Side-chain changes in a nanobody against a Nitrospira DNA specificity protein

The target was a type I restriction modification DNA specificity domain-containing protein from an unclassified Nitrospira, possibly a single domain of it.

Target sequence: MSDSNLLVEPLPTGWENFWFHDVCDRVKDSYQPVNRGSTPYIGLEHLVQGFPAFVGRGAESEIRSSKTAFKVGDILFGKLRPYLREGAQADFDGISSTDILVFRAAQRCESNFLKYLIHSDEFIDHAKSTTSGVQHPRTFWPSLRKFQLSLPPRPEQKKIAHVLSTVQRAI

Starting nanobody, the binder, numbered sequentially along its chain: QVQLQESGGGLVQPGGSLRLSCAASGSTSNLYGMGWYRQAPGKQRELVAAITSFGDANYADSVKGRFTISRDNAKNTVYLQMNSLKPEDTAVYYCTAGLLFSAKQYWGQGTQVTVSS

The two are predicted to dock like this:
Amino acid sequence: MSDSNLLVEPLPTGWENFWFHDVCDRVKDSYQPVNRGSTPYIGLEHLVQGFPAFVGRGAESEIRSSKTAFKVGDILFGKLRPYLREGAQADFDGISSTDILVFRAAQRCESNFLKYLIHSDEFIDHAKSTTSGVQHPRTFWPSLRKFQLSLPPRPEQKKIAHVLSTVQRAI
Amino acid sequence: QVQLQESGGGLVQPGGSLRLSCAASGSTSNLYGMGWYRQAPGKQRELVAAITSFGDANYADSVKGRFTISRDNAKNTVYLQMNSLKPEDTAVYYCTAGLLFSAKQYWGQGTQVTVSS
């Protein structure tokens, strides 16, 4: 049997198939730290493993090299050792480690939905399968952008994200 | 990794009723949508009914008012109650299911429904 069934609408009705690069952009905004700057900093050490939350943050004054700038709503994803499931949605503007990829939801995708998407087994399995390196396995945007998913309309995305946030609080 | 097993098909007279069941097994933790498609000989496969884990159902126009989809989330099982059956409902009925965050759609082997006097 061929995979021609992928030509029919996904179940449930109204869901459409997309590439990951259709639902978000990789943010490449560069920022050079300045002496005595106060911009918040997120490194891998600040991401909770397996849960879309932060456990703290650093400051620009501790950092010398160029970093990626992110904005409220952006999704920060640790590309090193993807099996650690490090990712969170920013609730502040800041700068991030070079080992963090920053995704900004496109118009068709709710950012609250995107944060759960990147923690899904399907996304993490894709990220793991696309790593290079033995001790420091890293995935990369050129591979992640090719992840295939089905995406519901935005109202349903909000409903799903709300349910998932409720389950996470109960755990 | 999801397996779907249909049951309940058969031969029925016009105006009769039939109930289809489909149980999902395997990696079902993110199971979200379930539903039924049908294919008559020489025709394209068409949606009959679908239901989400929230219980939101939708139907093809040709079956509204006659067919009811329902779901038992605890058993990962979807049901299609087919009333007032017509010869035009004769087809192979396929169960289908989808997971959250996946483009993959799973299909059962199909069950024959024949409406004939």

The structures were modeled rather than measured, so every effect on binding is a prediction.

The first step combined N30D in the binder's CDR1 with T52N in CDR2. N30 had made no lasting contact with the target, and T52 had only grazed target E156. The pair was predicted to bind more tightly and became the template for further changes. N52 formed a hydrogen bond to E156, while D30 lay near another negative charge, target D121. The amide reaching the carboxylate seemed the likelier source of the gain, although neither change was tried alone.

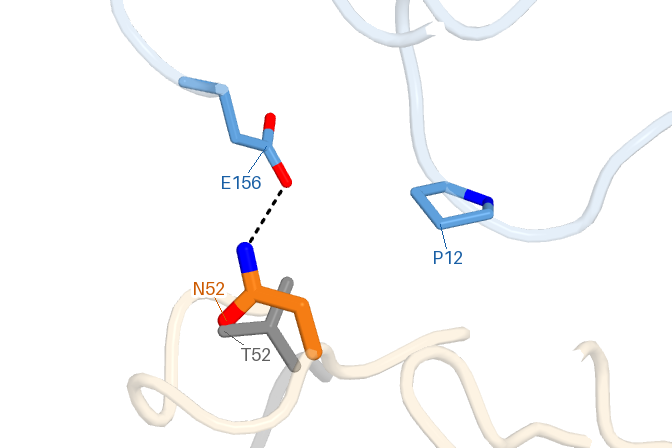
T52N beside target P12 and E156, with the old side chain in gray, the new one in orange and target residues in blue. These views use one predicted model apiece and draw its polar contacts as dashes; the text counts only contacts that most of the models share.

The next step paired N58F in CDR2 with L100V in CDR3. N58 had rested against target T13 and hydrogen-bonded to it, and L100 had leaned on target I160. The result was a large predicted loss, and the template stood. The complex could not be modeled reliably, so the new contacts were unknown. Phenylalanine lacks the amide's hydrogen-bonding groups and valine has less reach than leucine, and either difference might have mattered.

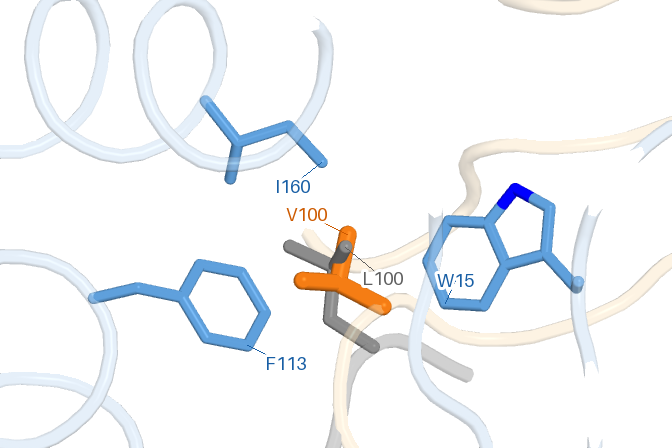
L100V with target W15, F113 and I160.

Y32L in CDR1 was then tried with S102G in CDR3. Y32 had lain against target P12, W15, E156 and I160, with a hydrogen bond to E156. S102 had touched target E122 and made a backbone hydrogen bond to target S150. This variant was a much poorer predicted binder, with no dependable placement on the target. Leucine gave up both the ring and the hydroxyl of tyrosine, while glycine may have loosened the loop. The two effects could not be separated.

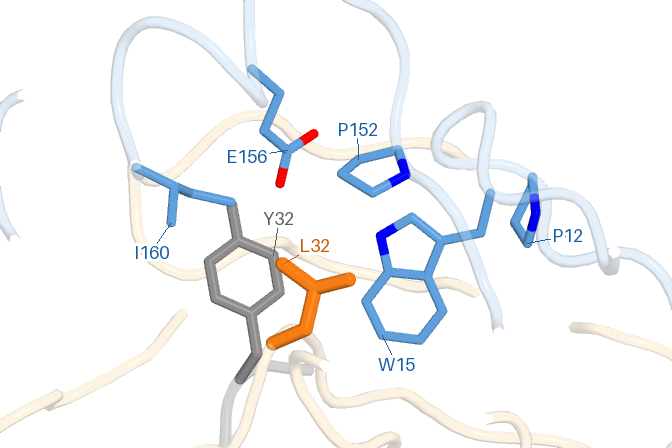
Y32L among target P12, W15, P152, E156 and I160.

Another step joined D30G to N58L. Binder D30 had been near the negative charge of target D121, and N58 had been hydrogen-bonded to target T13. Together the changes were predicted to impair binding and were dropped. The model left the binder's position uncertain. Any relief of charge repulsion was perhaps outweighed by a more flexible CDR1 or by the loss of a polar side chain at 58.

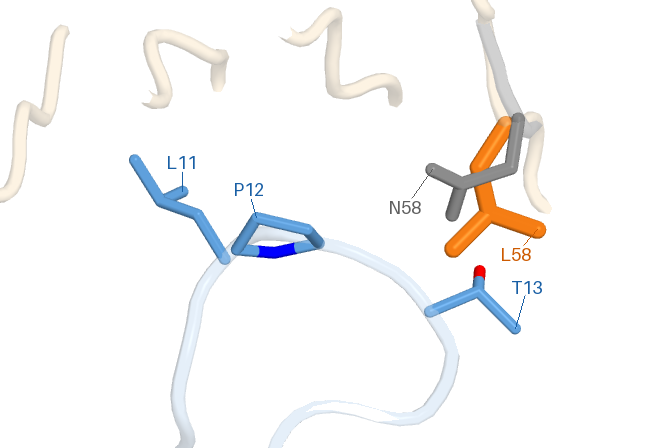
N58L near target L11, P12 and T13, with the variant laid onto the earlier design's pose.

F101Y added a single hydroxyl to CDR3. The F101 ring had nestled among target F113, Y116, L117, S120 and L164, a largely hydrophobic group of helix residues and one loop serine. The variant was predicted to bind far more weakly, and F101 stayed. No trustworthy arrangement of the complex emerged. The likely explanation was that this site had no room or no partner for a hydroxyl, which is costly to remove from water without a replacement hydrogen bond.

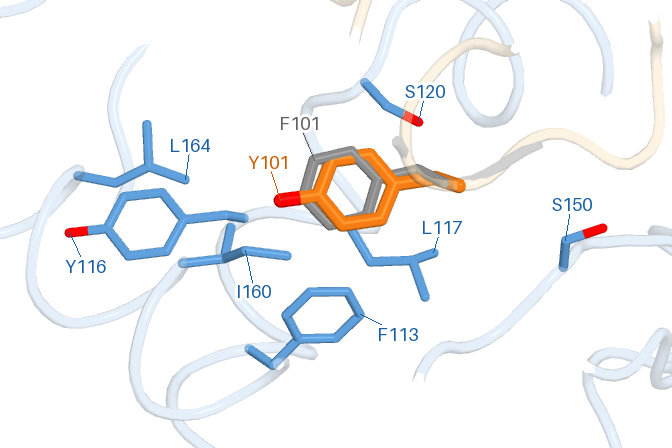
F101Y with target F113, Y116, L117, S120, S150, I160 and L164.

F101Y was next combined with G35F in CDR1. Binder G35 had only brushed target L11, whereas F101 had occupied the hydrophobic site around target F113 and L117. A large predicted loss followed, again without a credible model of the complex. The tyrosine alone could account for this, so the step showed only that a ring at 35 did not rescue it.

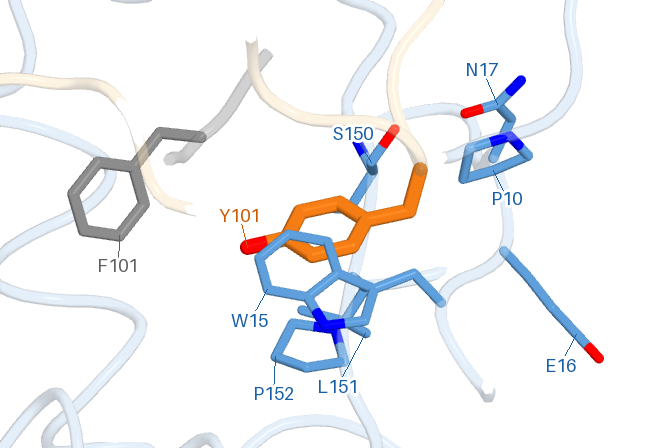
F101Y, with the variant laid onto the earlier design's pose and target P10, W15, E16, N17, S150, L151 and P152 drawn.

The following step made two changes in CDR3, F101I and A103L. F101 had sat in its hydrophobic site, and A103 had lain along target strand residues Q148 and L149. The pair was predicted to impair binding severely, and the binder could not be placed with any certainty. Isoleucine is nonpolar but cannot reproduce a flat ring, so the site may have required shape as well as hydrophobicity. A contribution from L103 could not be excluded.

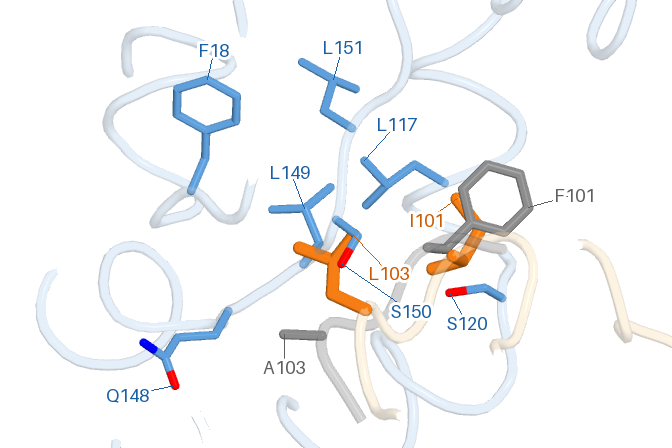
F101I and A103L near target F18, L117, S120 and Q148 to L151, with the variant laid onto the earlier design's pose.

F54L in CDR2 was tested together with S102T. F54 had covered target helix residues K159, I160 and V163, while S102 had met target E122 and bonded through its backbone to target S150. The variant was a far poorer predicted binder and was set aside. Its contacts could not be read from the uncertain model. Leucine may have covered the helix less well than phenylalanine, but this step could not apportion the loss between the changes.

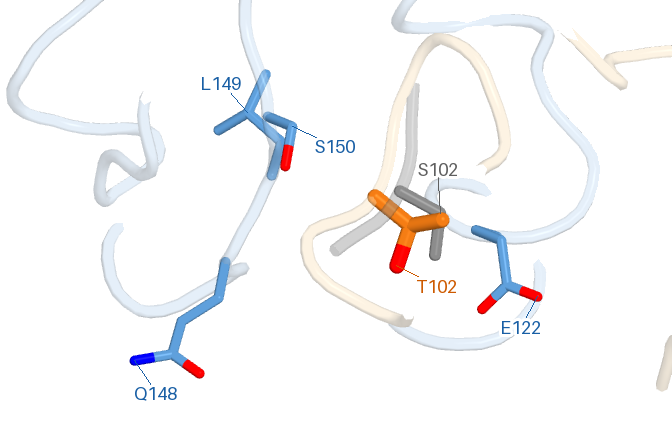
S102T beside target E122, Q148, L149 and S150.

S102K and A103R then put positive charges into CDR3. The old residues had contacted target E122 and S150, and target Q148 and L149, respectively. Predicted binding was essentially unchanged, and the template was kept. K102 formed a salt bridge with target D121, and R103 lay against target E122 with a backbone hydrogen bond to it. Elsewhere, binder N58 bonded to the backbone of target T13 and L100 reached target L164, while Y32 no longer pressed against target E156. The acidic patch accepted long basic side chains, but the new contacts apparently only made up for those surrendered.

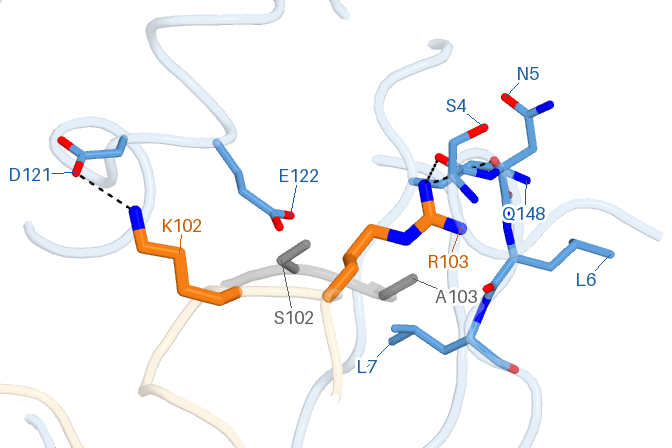
S102K and A103R with target S4 to L7, D121, E122 and Q148.

F54W enlarged the CDR2 ring that had spanned target K159, I160 and V163. It was predicted to bind more weakly and was not retained. W54 kept K159 and V163 but lost I160. Binder K104 gained contact with target E122, and N58 no longer rested on target T13. The larger indole probably fitted the helix surface less closely than phenylalanine did.

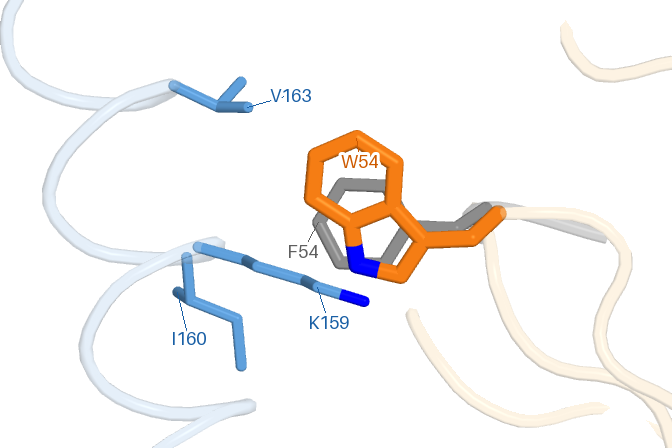
F54W against target K159, I160 and V163.

The next step coupled L99F with F101Y in CDR3. L99 had made only glancing contact with target E122, and F101 had been lodged among target F113, Y116, L117, S120 and L164. The outcome was a large predicted loss, with no reliable bound structure. Since F101Y had done the same by itself, little could be learned about position 99.

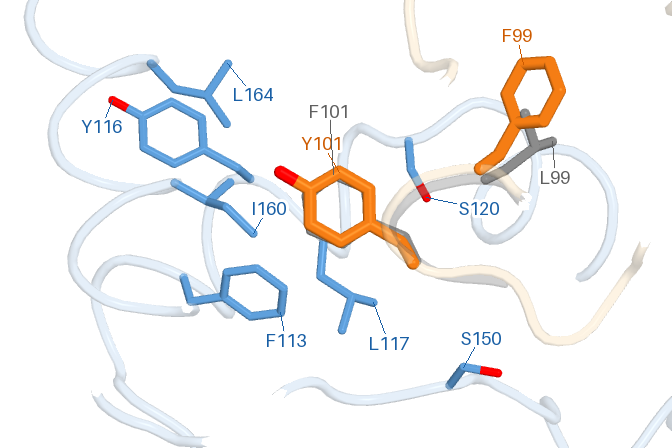
L99F and F101Y with target F113, Y116, L117, S120, S150, I160 and L164.

L100F replaced the CDR3 leucine that had leaned on target I160. This variant was predicted to bind much more weakly, and the leucine remained. The model gave no dependable contacts to inspect. A rigid ring may have been unable to settle against I160 as leucine did. Together with the earlier valine variant, which also carried N58F, this suggested a site selective for shape.

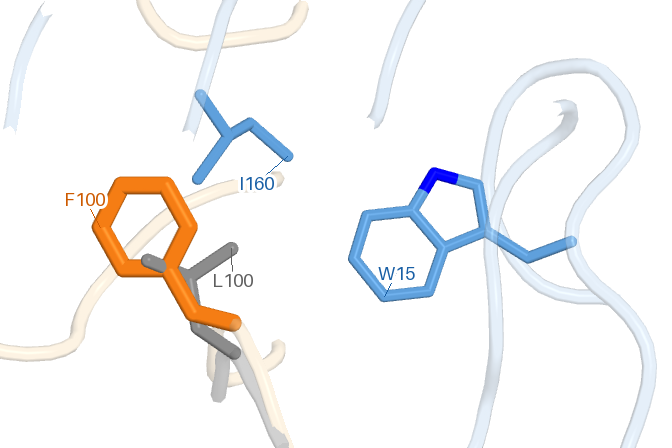
L100F near target W15 and I160.

G98L and Q105R altered the two ends of CDR3. G98 had just skimmed target L11, and Q105 had been in marginal contact with target E9, P10 and L11. The pair was a better predicted binder and became the template. L98 settled against target P12 and W15, and R105 hydrogen-bonded to the backbone of target P10. Binder N52 lost its bond to target E156, and N58 let go of target T13. Filling the space beside a proline and a tryptophan, together with the new backbone bond, plausibly outweighed those losses, though neither change was isolated.

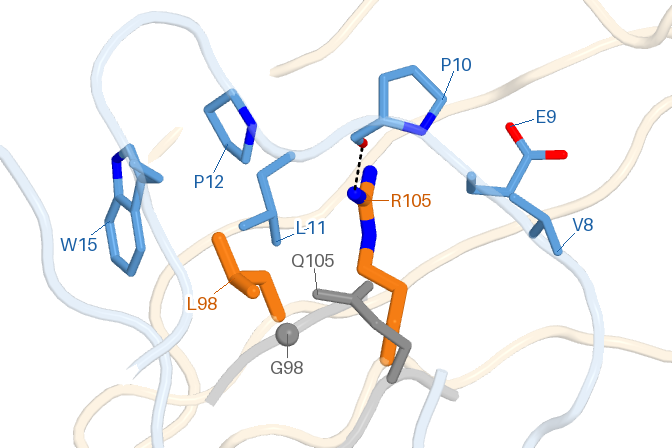
G98L and Q105R with target V8, E9, P10, L11, P12 and W15.

K104R exchanged one basic CDR3 residue for another, at a position where lysine had scarcely reached target E122. The change was predicted to impair binding and was discarded. R104 made only faint contact with target L7. Neither side chain was much engaged, so the contacts did not explain the loss.

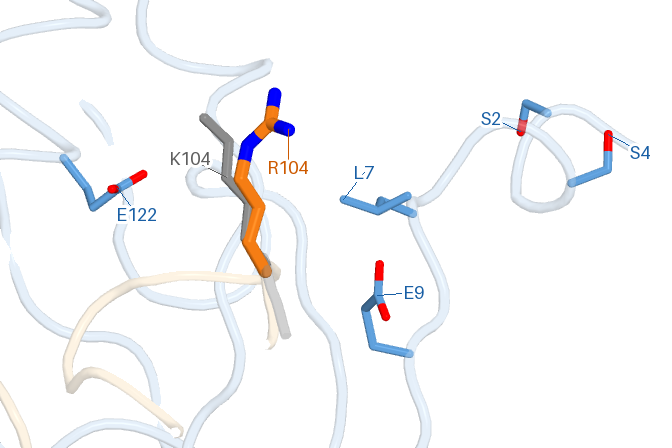
K104R with target S2, S4, L7, E9 and E122.

S53M and N58D followed in CDR2. In this template, neither S53 nor N58 had held a persistent contact with the target. The combination gave a predicted gain and was carried forward. M53 lay against target I160 and V163, while D58 remained unengaged. Binder R105 came to rest on target E9, and binder D56 lost its salt bridge with target K159. The flexible, nonpolar methionine probably helped by covering more of the helix's hydrophobic face, although a contribution from D58 remained possible.

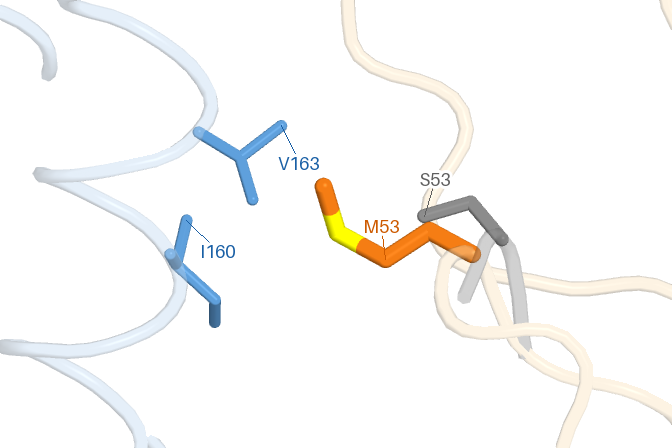
S53M against target I160 and V163.

S102T was then tried alone. The serine had touched target E122 and shared a backbone-to-backbone hydrogen bond with target S150. The change was predicted to improve binding and entered the template. T102 kept E122 and reached target F147, and the binder adjusted its position. Binder Y32 met target L7, and framework Y37 hydrogen-bonded to the backbone of target L7 and E9. In exchange, binder Y37, F101 and A103 parted from target P10, L164 and Q148, respectively. The added methyl may have favored this new seating. The result pointed to F54L in the earlier predicted loss with S102T, although the template had changed in between.

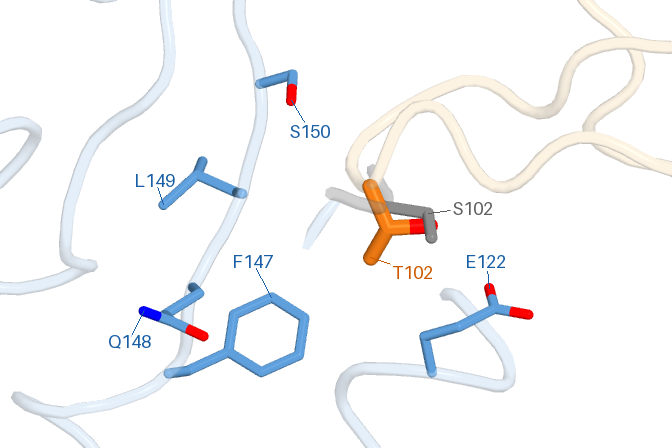
S102T with target E122, F147, Q148, L149 and S150.

Y32R and G33K brought positive charges into CDR1. Y32 had contacted target L7, W15, E156 and I160 and hydrogen-bonded to E156, while G33 had only grazed L7. The variant was a much poorer predicted binder and was not kept. R32 retained only W15, and K33 found no stable partner. The binder moved, bringing S27 and T28 to target D121 and D30 to target S120, but pulling Y37 away from target L7 and E9. Arginine did not pair with E156 and probably could not replace the ring, though K33 may also have contributed.

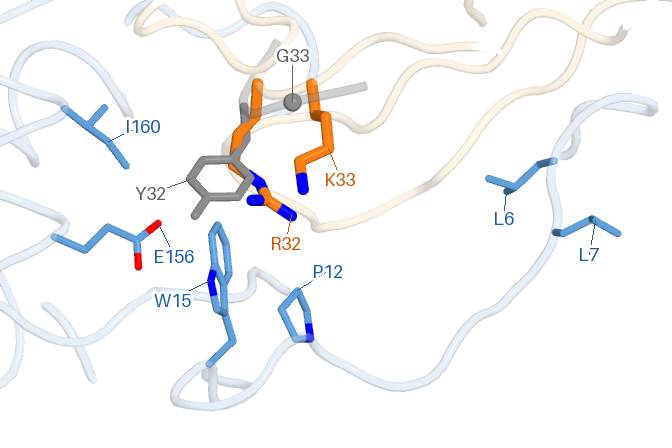
Y32R and G33K with target L6, L7, P12, W15, E156 and I160.

The best design carried N30D, T52N, S53M, N58D, G98L, S102T and Q105R. It was predicted to bind far more tightly than the starting nanobody, and its interface was modeled with confidence.

Final sequence: QVQLQESGGGLVQPGGSLRLSCAASGSTSDLYGMGWYRQAPGKQRELVAAINMFGDADYADSVKGRFTISRDNAKNTVYLQMNSLKPEDTAVYYCTALLLFTAKRYWGQGTQVTVSS

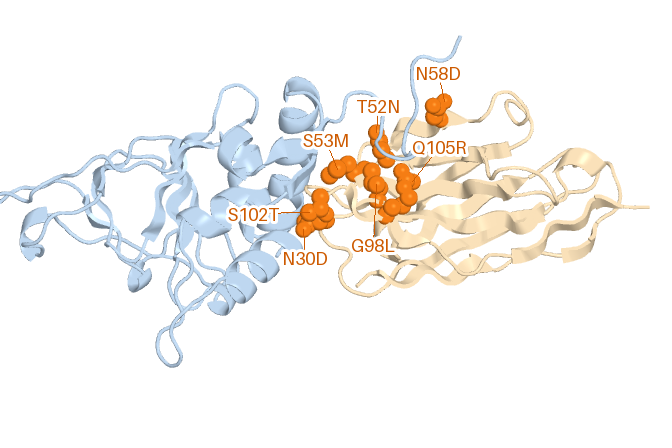
The whole final complex, with the target in pale blue, the binder in pale orange and side chains that differ from the start as orange spheres.

The predictions favored a binder that covered this target's hydrophobic surface with closely fitting side chains. They called for phenylalanine at 101 against target F113, Y116, L117 and S120, and for M53, F54 and L100 along the target helix bearing I160, V163 and L164. Tyrosine suited position 32, offering a ring to target W15 and I160 and a hydrogen bond to target E156. Leucine at 98 lay against target L7, P12 and W15, and threonine suited 102, beside target E122 and F147. Polar contacts secured the target's N-terminal loop in the final model, where binder Y37, D58 and R105 bonded to its backbone and framework R45 formed a salt bridge with target E9.

The predictions disfavored a hydroxyl on the ring at 101, a larger ring at 54, phenylalanine at 100 and arginine at 104. Replacing Y32 also gave predicted losses, though it was only tried alongside other changes. Positive charges at 102 and 103 brought no net benefit. The favored changes mostly gave small or underused side chains something to touch while leaving the established aromatic residues in place.